# A nanobody interface on a Fictibacillus DUF5662 family protein

The surface covered by the starting nanobody was largely helical and rich in aromatic side chains, with an adjoining loop and charged residues around it. It belonged to a DUF5662 family protein from Fictibacillus, possibly a single domain of it. All structures and binding changes described here were computed, and none was observed experimentally.

Target sequence: MPAYGKYLLYIFEHKLNVFIECWKLGLYVQAFTHDLSKLHPAEFFTYAKKFYSDEKPSEVEWQYAWLHHQHHNKHHWNYWVVDQLKREAVPIPRKFILEMICDYKSISRR

Starting nanobody: EVQLVESGGGVVQPGGSLRLSCVASRIDVGTGGMAWYRQTPGNQRDWLATIIINDIKFYADSVKGRFTVSRDNAKNTVYLQMNSLRPEDTALYYCRDYKYDYWGQGTLVTVSS

This is the structural model for those sequences.
């Protein structure tokens, strides 16, 4: 299972990088909780295949994992969208905006 | 599958301007989160700008005031307008989507004196 091991290593590296950025901004809770849902079976296996396996997930498999991620992460802008056809989000609380920025700055290798 | 194609890179003198384009397929740039990054040799990719829903835009401090991210939903395209270019802006510029976490192949920008 080299894909799962590689994805676990990625998760650890990414969370550490985001932790550092979040801590600088005083986002102490979010420093620990960022992207924990990636360890949930609804996301983990599909994401690992997506990025680290020759056998890629189907589009439907990927969309399920992505929906789970969106619904469980307030630092994802889609969490705040009521009606996709309007292409609008309700106002996003500042701490989640800041977490998004931390996420963007914390690029790990892909 | 999702594809992102960057274009608009080239050679420009310091102080010049360029507009980069990223044409997307199989995602809606109007509701997706789209970003620009750049990479110089020997370094990790640096985040530059992100546009998300409601035309909310974020910029790295190094480019704020010089670069502008925008999109055209009808063409499913994201742009990076780069003004007041400096030699240190020389890099390979990448477009990224946040839904599928795809990257384009990049477009080279060279700012030479």
């Amino acid at each position: 299972m080299p894909a799962y091991g590689k994805y676990l290593l990625y998760i650890f590296e990414h969370k550490l990088n985001v932790f550092i950025e979040c801590w600088k901004l005083g986002l102490y809770v979010q420093a620990f909780t960022h992207d924990l849902s990636k360890l949930h079976p609804a996301e983990f296996f599909t994401y690992a295949k997506k990025f680290y396996s020759d056998e890629k997930p189907s589009e439907v498999e990927w969309q399920y994992a992505w929906l789970h991620h969106q619904h469980h992460n307030k630092h994802h802008w889609n969490y705040w969208v009521v009606d996709q056809l309007k292409r609008e989000a309700v106002p996003i609380p500042r701490k989640f905006i800041l977490e998004m920025i931390c996420d963007y700055k914390s690029i790990s290798r892909r | 599958e999702v594809q992102l194609v960057e274009s608009g890179g080239g050679v420009v003198q310091p102080g010049g301007s360029l507009r980069l384009s990223c044409v997307a397929s199989r995602i809606d740039v109007g509701t997706g989160g789209m970003a620009w990054y750049r990479q110089t040799p020997g370094n990790q990719r640096d985040w530059l700008a992100t546009i998300i829903i409601n035309d909310i835009k974020f910029y790295a401090d190094s480019v704020k005031g010089r670069f502008t991210v925008s999109r055209d939903n009808a063409k499913n395209t994201v742009y990076l307008q780069m003004n007041s270019l400096r030699p240190e802006d020389t890099a390979l510029y990448y477009c990224r989507d946040y839904k599928y976490d795809y990257w384009g192949q990049g477009t080279l920008v060279t700012v030479s004196s």

Numbering is sequential along each chain, and residues belong to the nanobody unless assigned to the target. Each variant was compared with the parent sequence, meaning the best design up to that point.

## CDR1, CDR3 and the base of CDR2

Binding was assessed with serine in place of Thr31, and the variant was predicted to bind about as strongly as the parent sequence. This CDR1 threonine had rested against target Arg87, which the smaller serine only grazed, and Asn73 lost the same partner. These contacts appeared to contribute little.

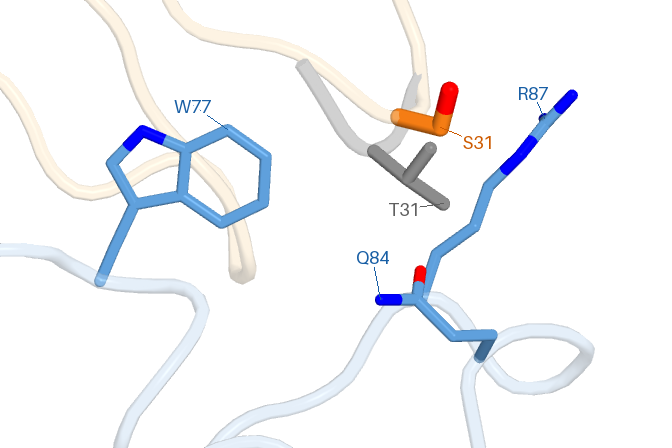
Serine in place of Thr31 near target Trp77, Gln84 and Arg87, with the old side chain gray, the new one orange and target residues blue. The close-ups each come from a single predicted structure, whose polar contacts are dashed; the text counts only contacts that most of the models share.

With asparagine in place of Gly32, the parent sequence was roughly matched in predicted binding. The added side chain turned a glancing contact with target Trp77 into packing, without evident benefit.

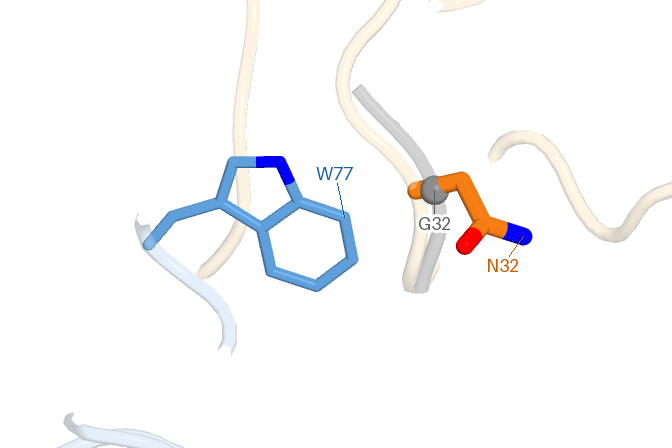
Asparagine in place of Gly32, beside target Trp77.

When asparagine in place of Tyr102 was tested, the prediction came out about level with the parent sequence. The CDR3 tyrosine had only brushed target Lys50 and the asparagine made no lasting contact, consistent with a peripheral position.

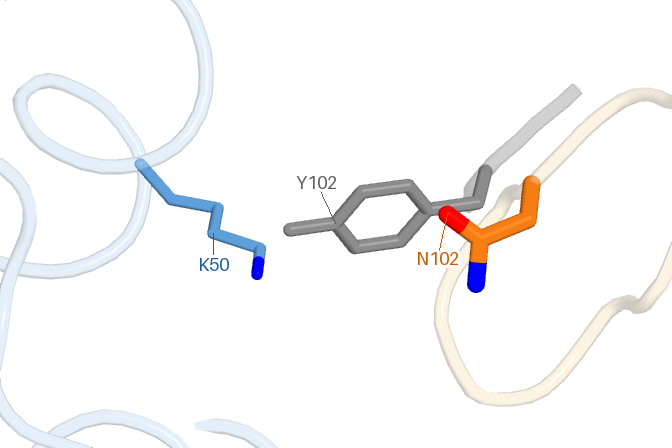
Asparagine in place of Tyr102, with target Lys50.

With serine in place of Gly33 and arginine in place of Thr50, the nanobody was expected to bind less tightly. Gly33 had skimmed target Trp77 and Thr50 had lain against target Tyr104, but the variant could not be placed reliably. A long, charged arginine may have suited that aromatic surface poorly, although its effect was not isolated.

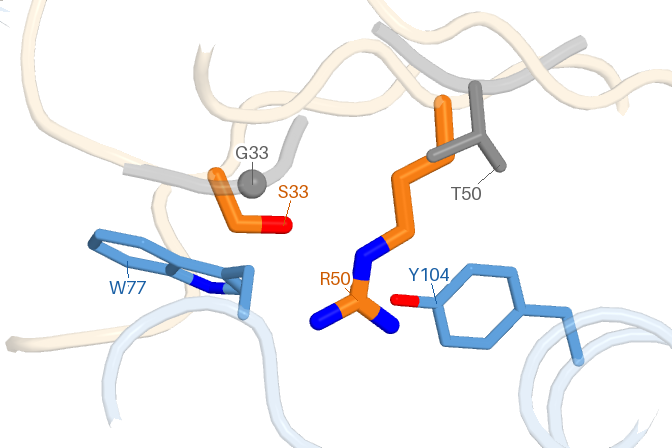
Serine in place of Gly33 and arginine in place of Thr50, with target Trp77 and Tyr104.

A variant with phenylalanine in place of Tyr98 was predicted to bind about as strongly as the parent sequence. Either ring packed against target Tyr104, suggesting that the hydroxyl was dispensable at this stage. None of these substitutions was kept.

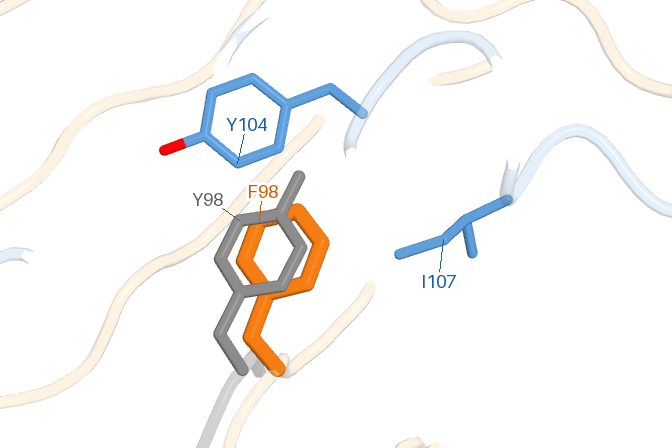
Phenylalanine in place of Tyr98, with target Tyr104 and Ile107.

## The CDR2 tip and positions 33 and 52

With phenylalanine in place of Asn54, the parent sequence was outperformed in predicted binding. The asparagine had hydrogen-bonded to the backbone of target Ala89. The phenylalanine instead lay against target Gln84 and Arg87 and formed a backbone hydrogen bond with the latter. A flat ring can cover the nonpolar stretches of such long polar side chains, which probably outweighed the loss of the salt bridge from Asp28 to target Arg87. Phe54 was carried forward.

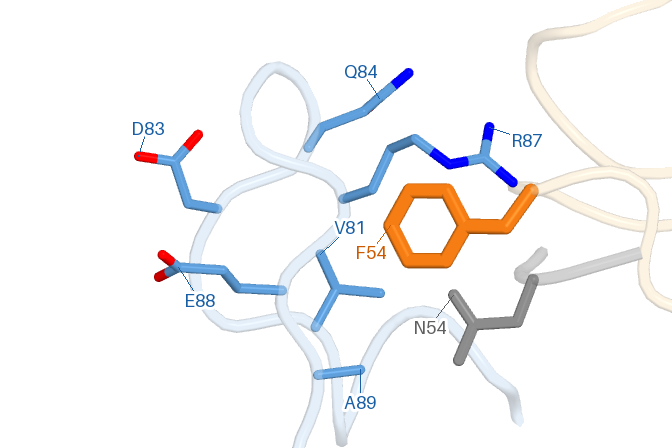
Phenylalanine in place of Asn54, among target Val81, Gln84, Arg87 and Ala89.

Isoleucine in place of Gly33 came out ahead of the new parent sequence in the prediction. Where glycine had offered almost no surface, isoleucine reached target Trp66, plausibly filling a nonpolar gap. Phe54 also gained contact with target Val81, and Phe58 with target Trp77. Ile33 joined the parent sequence.

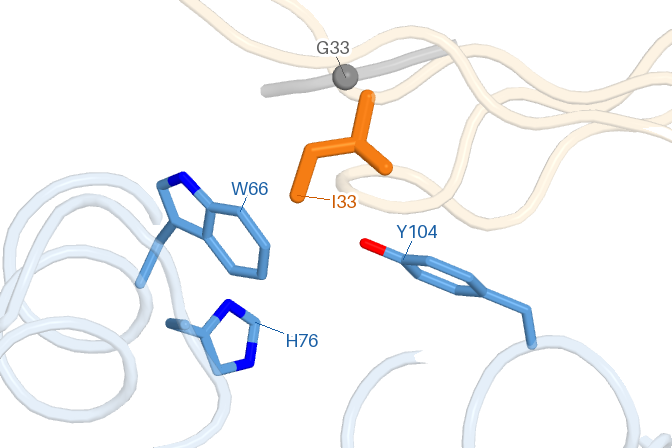
Isoleucine in place of Gly33, with target Trp66, His76 and Tyr104.

Following the introduction of threonine in place of Ile33, the nanobody was predicted to bind less tightly. Threonine hydrogen-bonded to target Trp77 but gave up the packing on target Trp66, while Phe54 and Ile56 lost contact with target Trp77. The polar bond apparently did not repay the lost nonpolar contact.

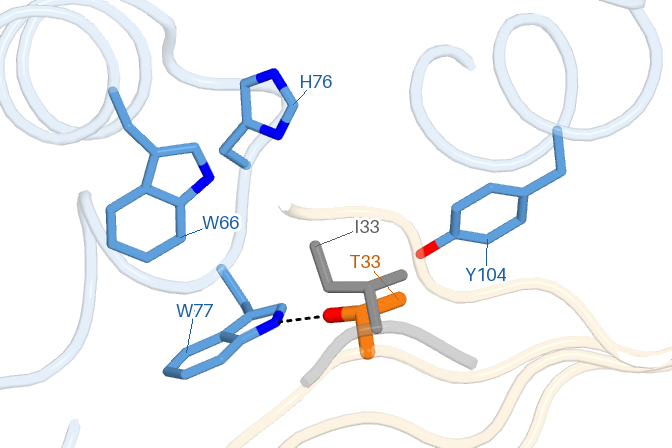
Threonine in place of Ile33, with target Trp66, His76, Trp77 and Tyr104.

A variant with phenylalanine in place of Ile33 and methionine in place of Ile52 was predicted to bind far less strongly than the parent sequence. Methionine retained contact with target Trp77, but the ring at position 33 brushed several residues, including target Trp66, without settling on any. It may have been too bulky, though either substitution could have been responsible.

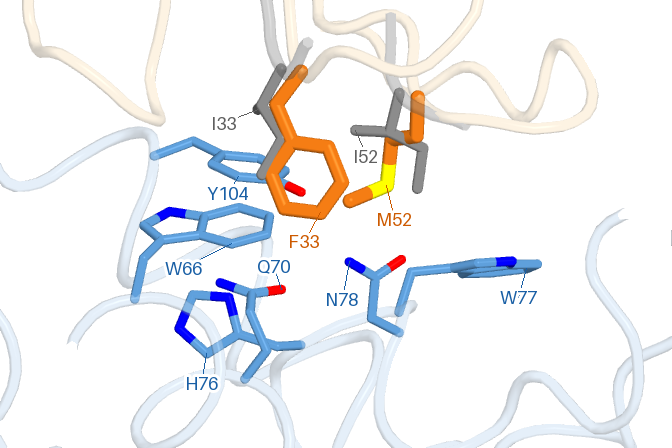
Phenylalanine in place of Ile33 and methionine in place of Ile52, with target Trp66, Gln70, His76 and Trp77.

With leucine in place of Ile52, the parent sequence remained the better predicted binder. Both isomers packed against target Trp77, but Phe54 lost that residue and Phe58 lost target Tyr104. The shape of isoleucine may therefore have helped to position the neighboring rings.

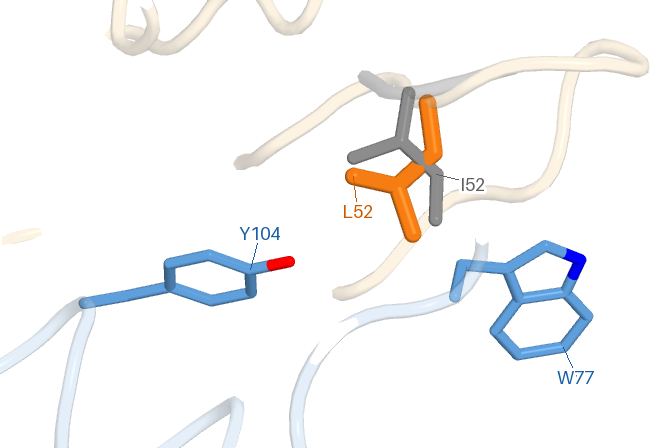
Leucine in place of Ile52, with target Trp77 and Tyr104.

## The CDR2 loop and Lys99

When tyrosine in place of Phe54 was tested with leucine in place of Lys99, the prediction fell far behind the parent sequence. Phe54 had touched target Trp77, Val81, Gln84 and Arg87, while Lys99 in CDR3 had lain along target Trp62 and Trp66 and hydrogen-bonded to target Gln63. Leucine could not supply that side-chain bond, but without a dependable model of the complex the cause remained unresolved.

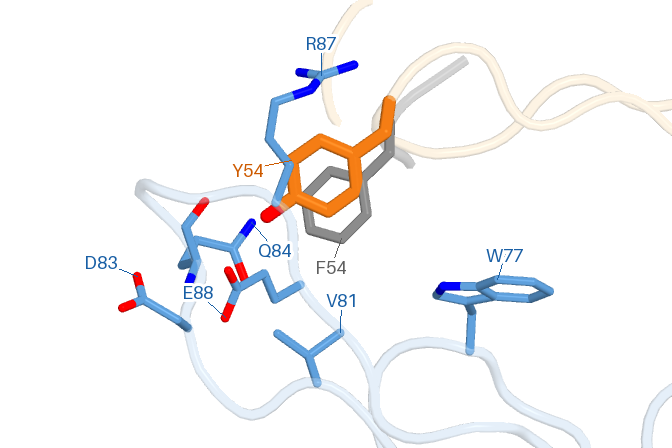
Tyrosine in place of Phe54, laid onto the parent's pose near target Trp77, Val81, Gln84 and Arg87.

With serine in place of Ile52 and tyrosine in place of Ile56, the nanobody was expected to bind less tightly. Both positions still touched target Trp77, and serine added a hydrogen bond to it. However, Ile33 lost target Trp66 and Phe54 lost target Trp77, suggesting that the pair disturbed the surrounding fit.

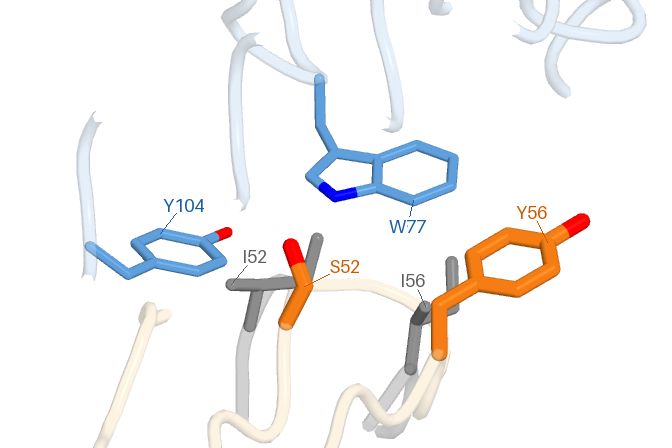
Serine in place of Ile52 and tyrosine in place of Ile56, with target Trp77 and Tyr104.

A variant with glycine in place of Phe54 was predicted to bind far less strongly than the parent sequence. The ring's broad contact shrank to a graze of target Arg87, and Phe58 and Lys99 also lost packing. This substitution alone pointed to Phe54 as an anchor.

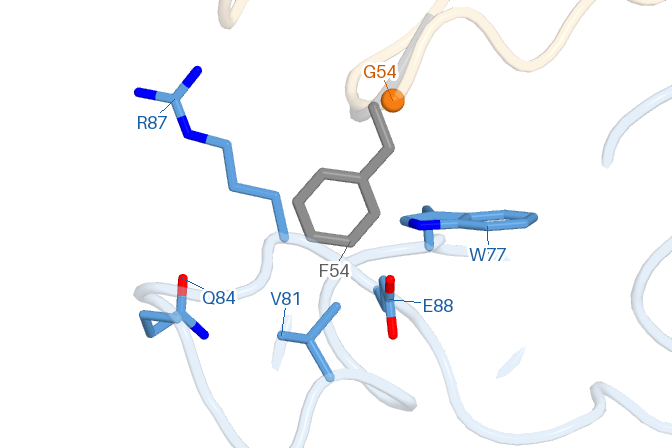
Glycine in place of Phe54, with target Trp77, Val81, Gln84 and Arg87.

With histidine in place of Lys99, the parent sequence was again the better predicted binder. Histidine kept contact with target Trp62 and Trp66, but hydrogen-bonded to the former instead of target Gln63. Lysine's reach and positive charge, which interacts well with aromatic rings, may have suited this site better.

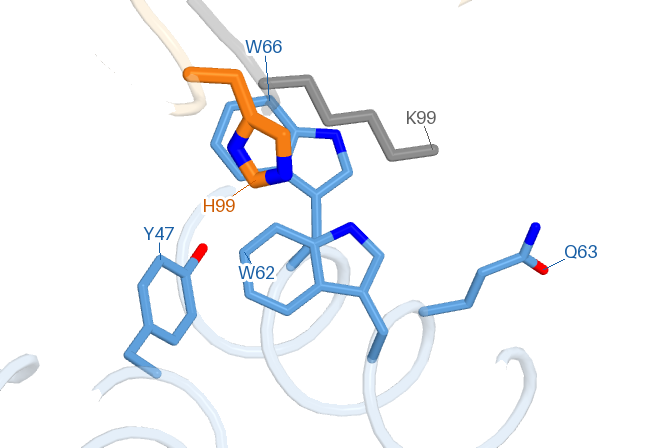
Histidine in place of Lys99, with target Tyr47, Trp62, Gln63 and Trp66.

Threonine in place of Ile52, tested with leucine in place of Phe54, came out far behind the parent sequence in the prediction. Threonine still touched target Trp77, but leucine covered only target Trp77 and Arg87, and Ile33 lost target Trp66. A new salt bridge from Asp55 to target Arg87 evidently did not compensate for the pair of smaller side chains.

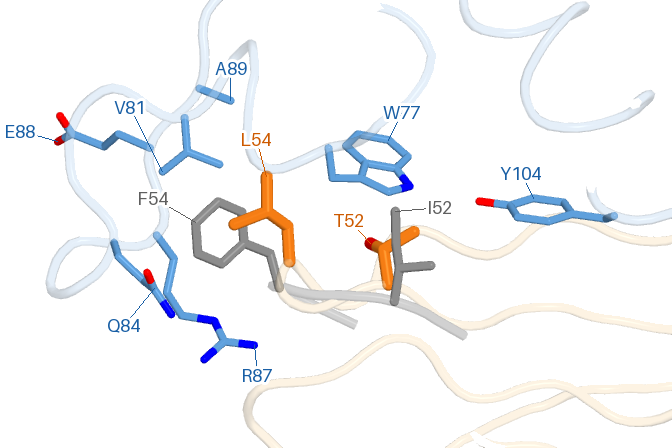
Threonine in place of Ile52 and leucine in place of Phe54, with target Trp77, Val81, Gln84 and Arg87.

## The CDR3 edge and the CDR2 contacts

With histidine in place of Tyr100 and glutamine in place of Asp101, the nanobody was predicted to bind more tightly. Tyr100 had packed against target Lys50 and Trp62 and hydrogen-bonded to target Glu59, whereas histidine both packed against and hydrogen-bonded to target Trp62. Position 101 exchanged a salt bridge with target Arg110 for a hydrogen bond to target Tyr10 and packing on target Phe51. Largely neutral polar groups may have suited this aromatic edge, but the two contributions were not separated. Both substitutions were carried forward.

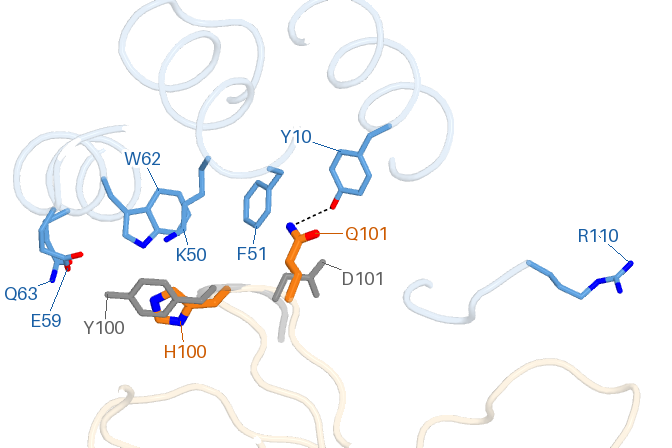
Histidine in place of Tyr100 and glutamine in place of Asp101, with target Tyr10, Phe51, Glu59, Trp62 and Arg110.

A variant with asparagine in place of Phe54, restoring the original residue, was predicted to bind less strongly than this parent sequence. Asparagine hydrogen-bonded to the backbone of target Arg87 but reproduced none of the ring's packing, again suggesting that coverage mattered here.

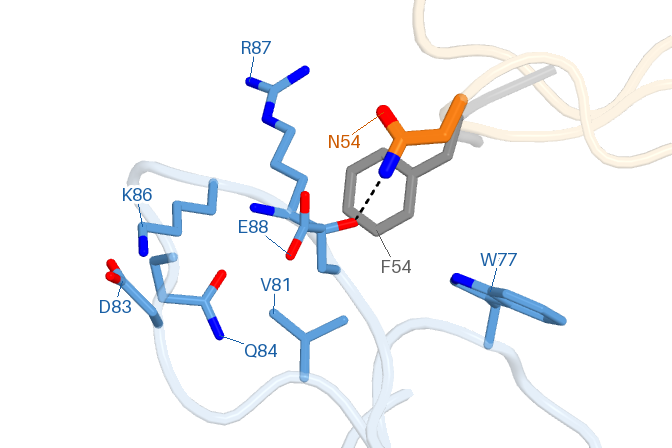
Asparagine in place of Phe54, with target Trp77, Val81, Gln84 and Arg87.

With tryptophan in place of Ile53 and leucine in place of Gln101, the parent sequence was by far the better predicted binder. Ile53 had fitted against target Trp77 and Asn78, and Gln101 had hydrogen-bonded to target Tyr10. No reliable arrangement emerged for the variant, so crowding by tryptophan and loss of that bond both remained conjectures.

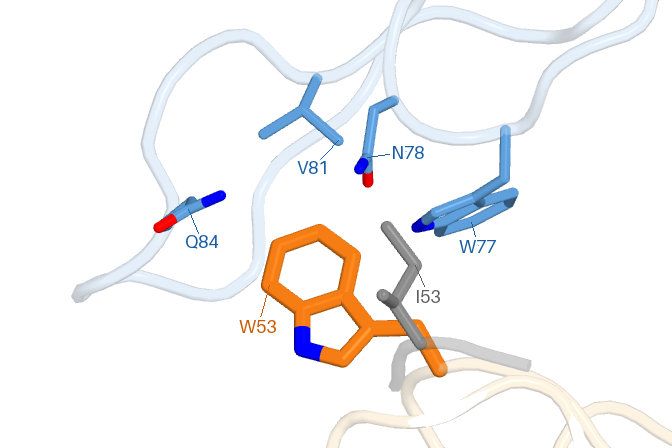
Tryptophan in place of Ile53, with target Trp77, Asn78, Val81 and Gln84.

Proline in place of Ile56 came out far behind the parent sequence in the prediction. It still touched target Trp77, but Ile53 lost target Asn78, Phe58 lost target Trp77, and the backbone bond from Phe54 to target Arg87 disappeared. Proline's constrained backbone probably distorted CDR2.

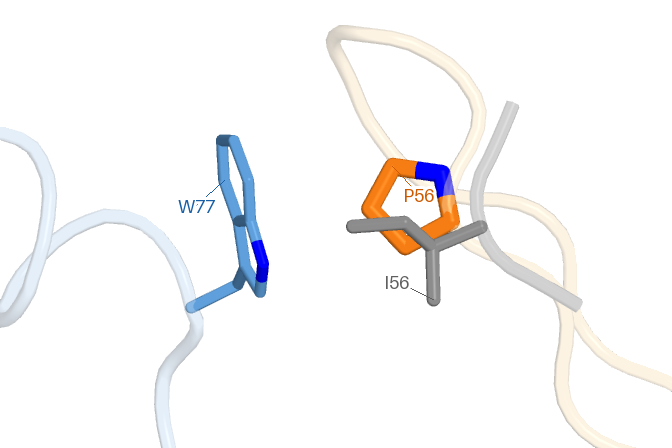
Proline in place of Ile56, beside target Trp77.

## The interface as a whole

The best design combined Ile33, Phe54, His100 and Gln101. It had a confidently modelled interface and was predicted to bind far better than the starting nanobody.

Final nanobody: EVQLVESGGGVVQPGGSLRLSCVASRIDVGTGIMAWYRQTPGNQRDWLATIIIFDIKFYADSVKGRFTVSRDNAKNTVYLQMNSLRPEDTALYYCRDYKHQYWGQGTLVTVSS

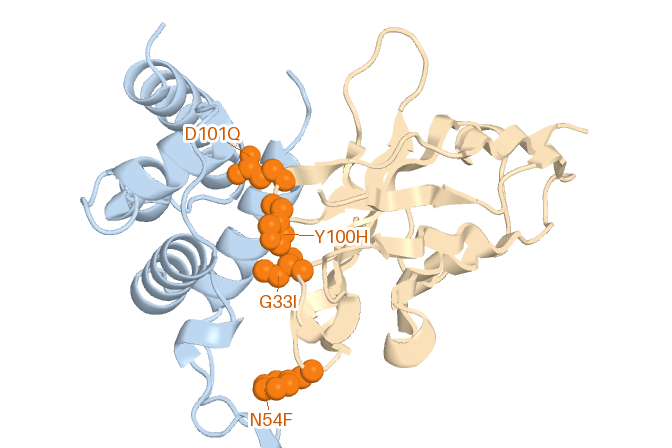
The final complex, with the target pale blue, the nanobody pale orange and side chains that differ from the start as orange spheres.

The predictions favored a nonpolar CDR2 cluster around target Trp77, formed by Ile52, Ile53, Phe54, Ile56 and Phe58, with the Phe54 ring extending over target Val81, Gln84 and Arg87. Target Trp66 was best served by a medium-sized nonpolar side chain, isoleucine, at position 33. In CDR3, side chains able both to pack and to hydrogen-bond were favored: Lys99 at target Trp62, Gln63 and Trp66, and the pair His100 and Gln101 at target Trp62, Tyr10 and Phe51. Tyr37, Trp47, Thr50 and Tyr98 covered the region around target Tyr104, although their individual importance was not established.

The predictions argued against small or polar residues at position 54, threonine at 33, proline at 56 and histidine at 99, and against even a conservative change to leucine at 52. Bulky residues at 33, 50 and 53 were suspect, but appeared only in paired substitutions. Overall, a new hydrogen bond or salt bridge was not favored when it came at the cost of close packing on the target's tryptophans.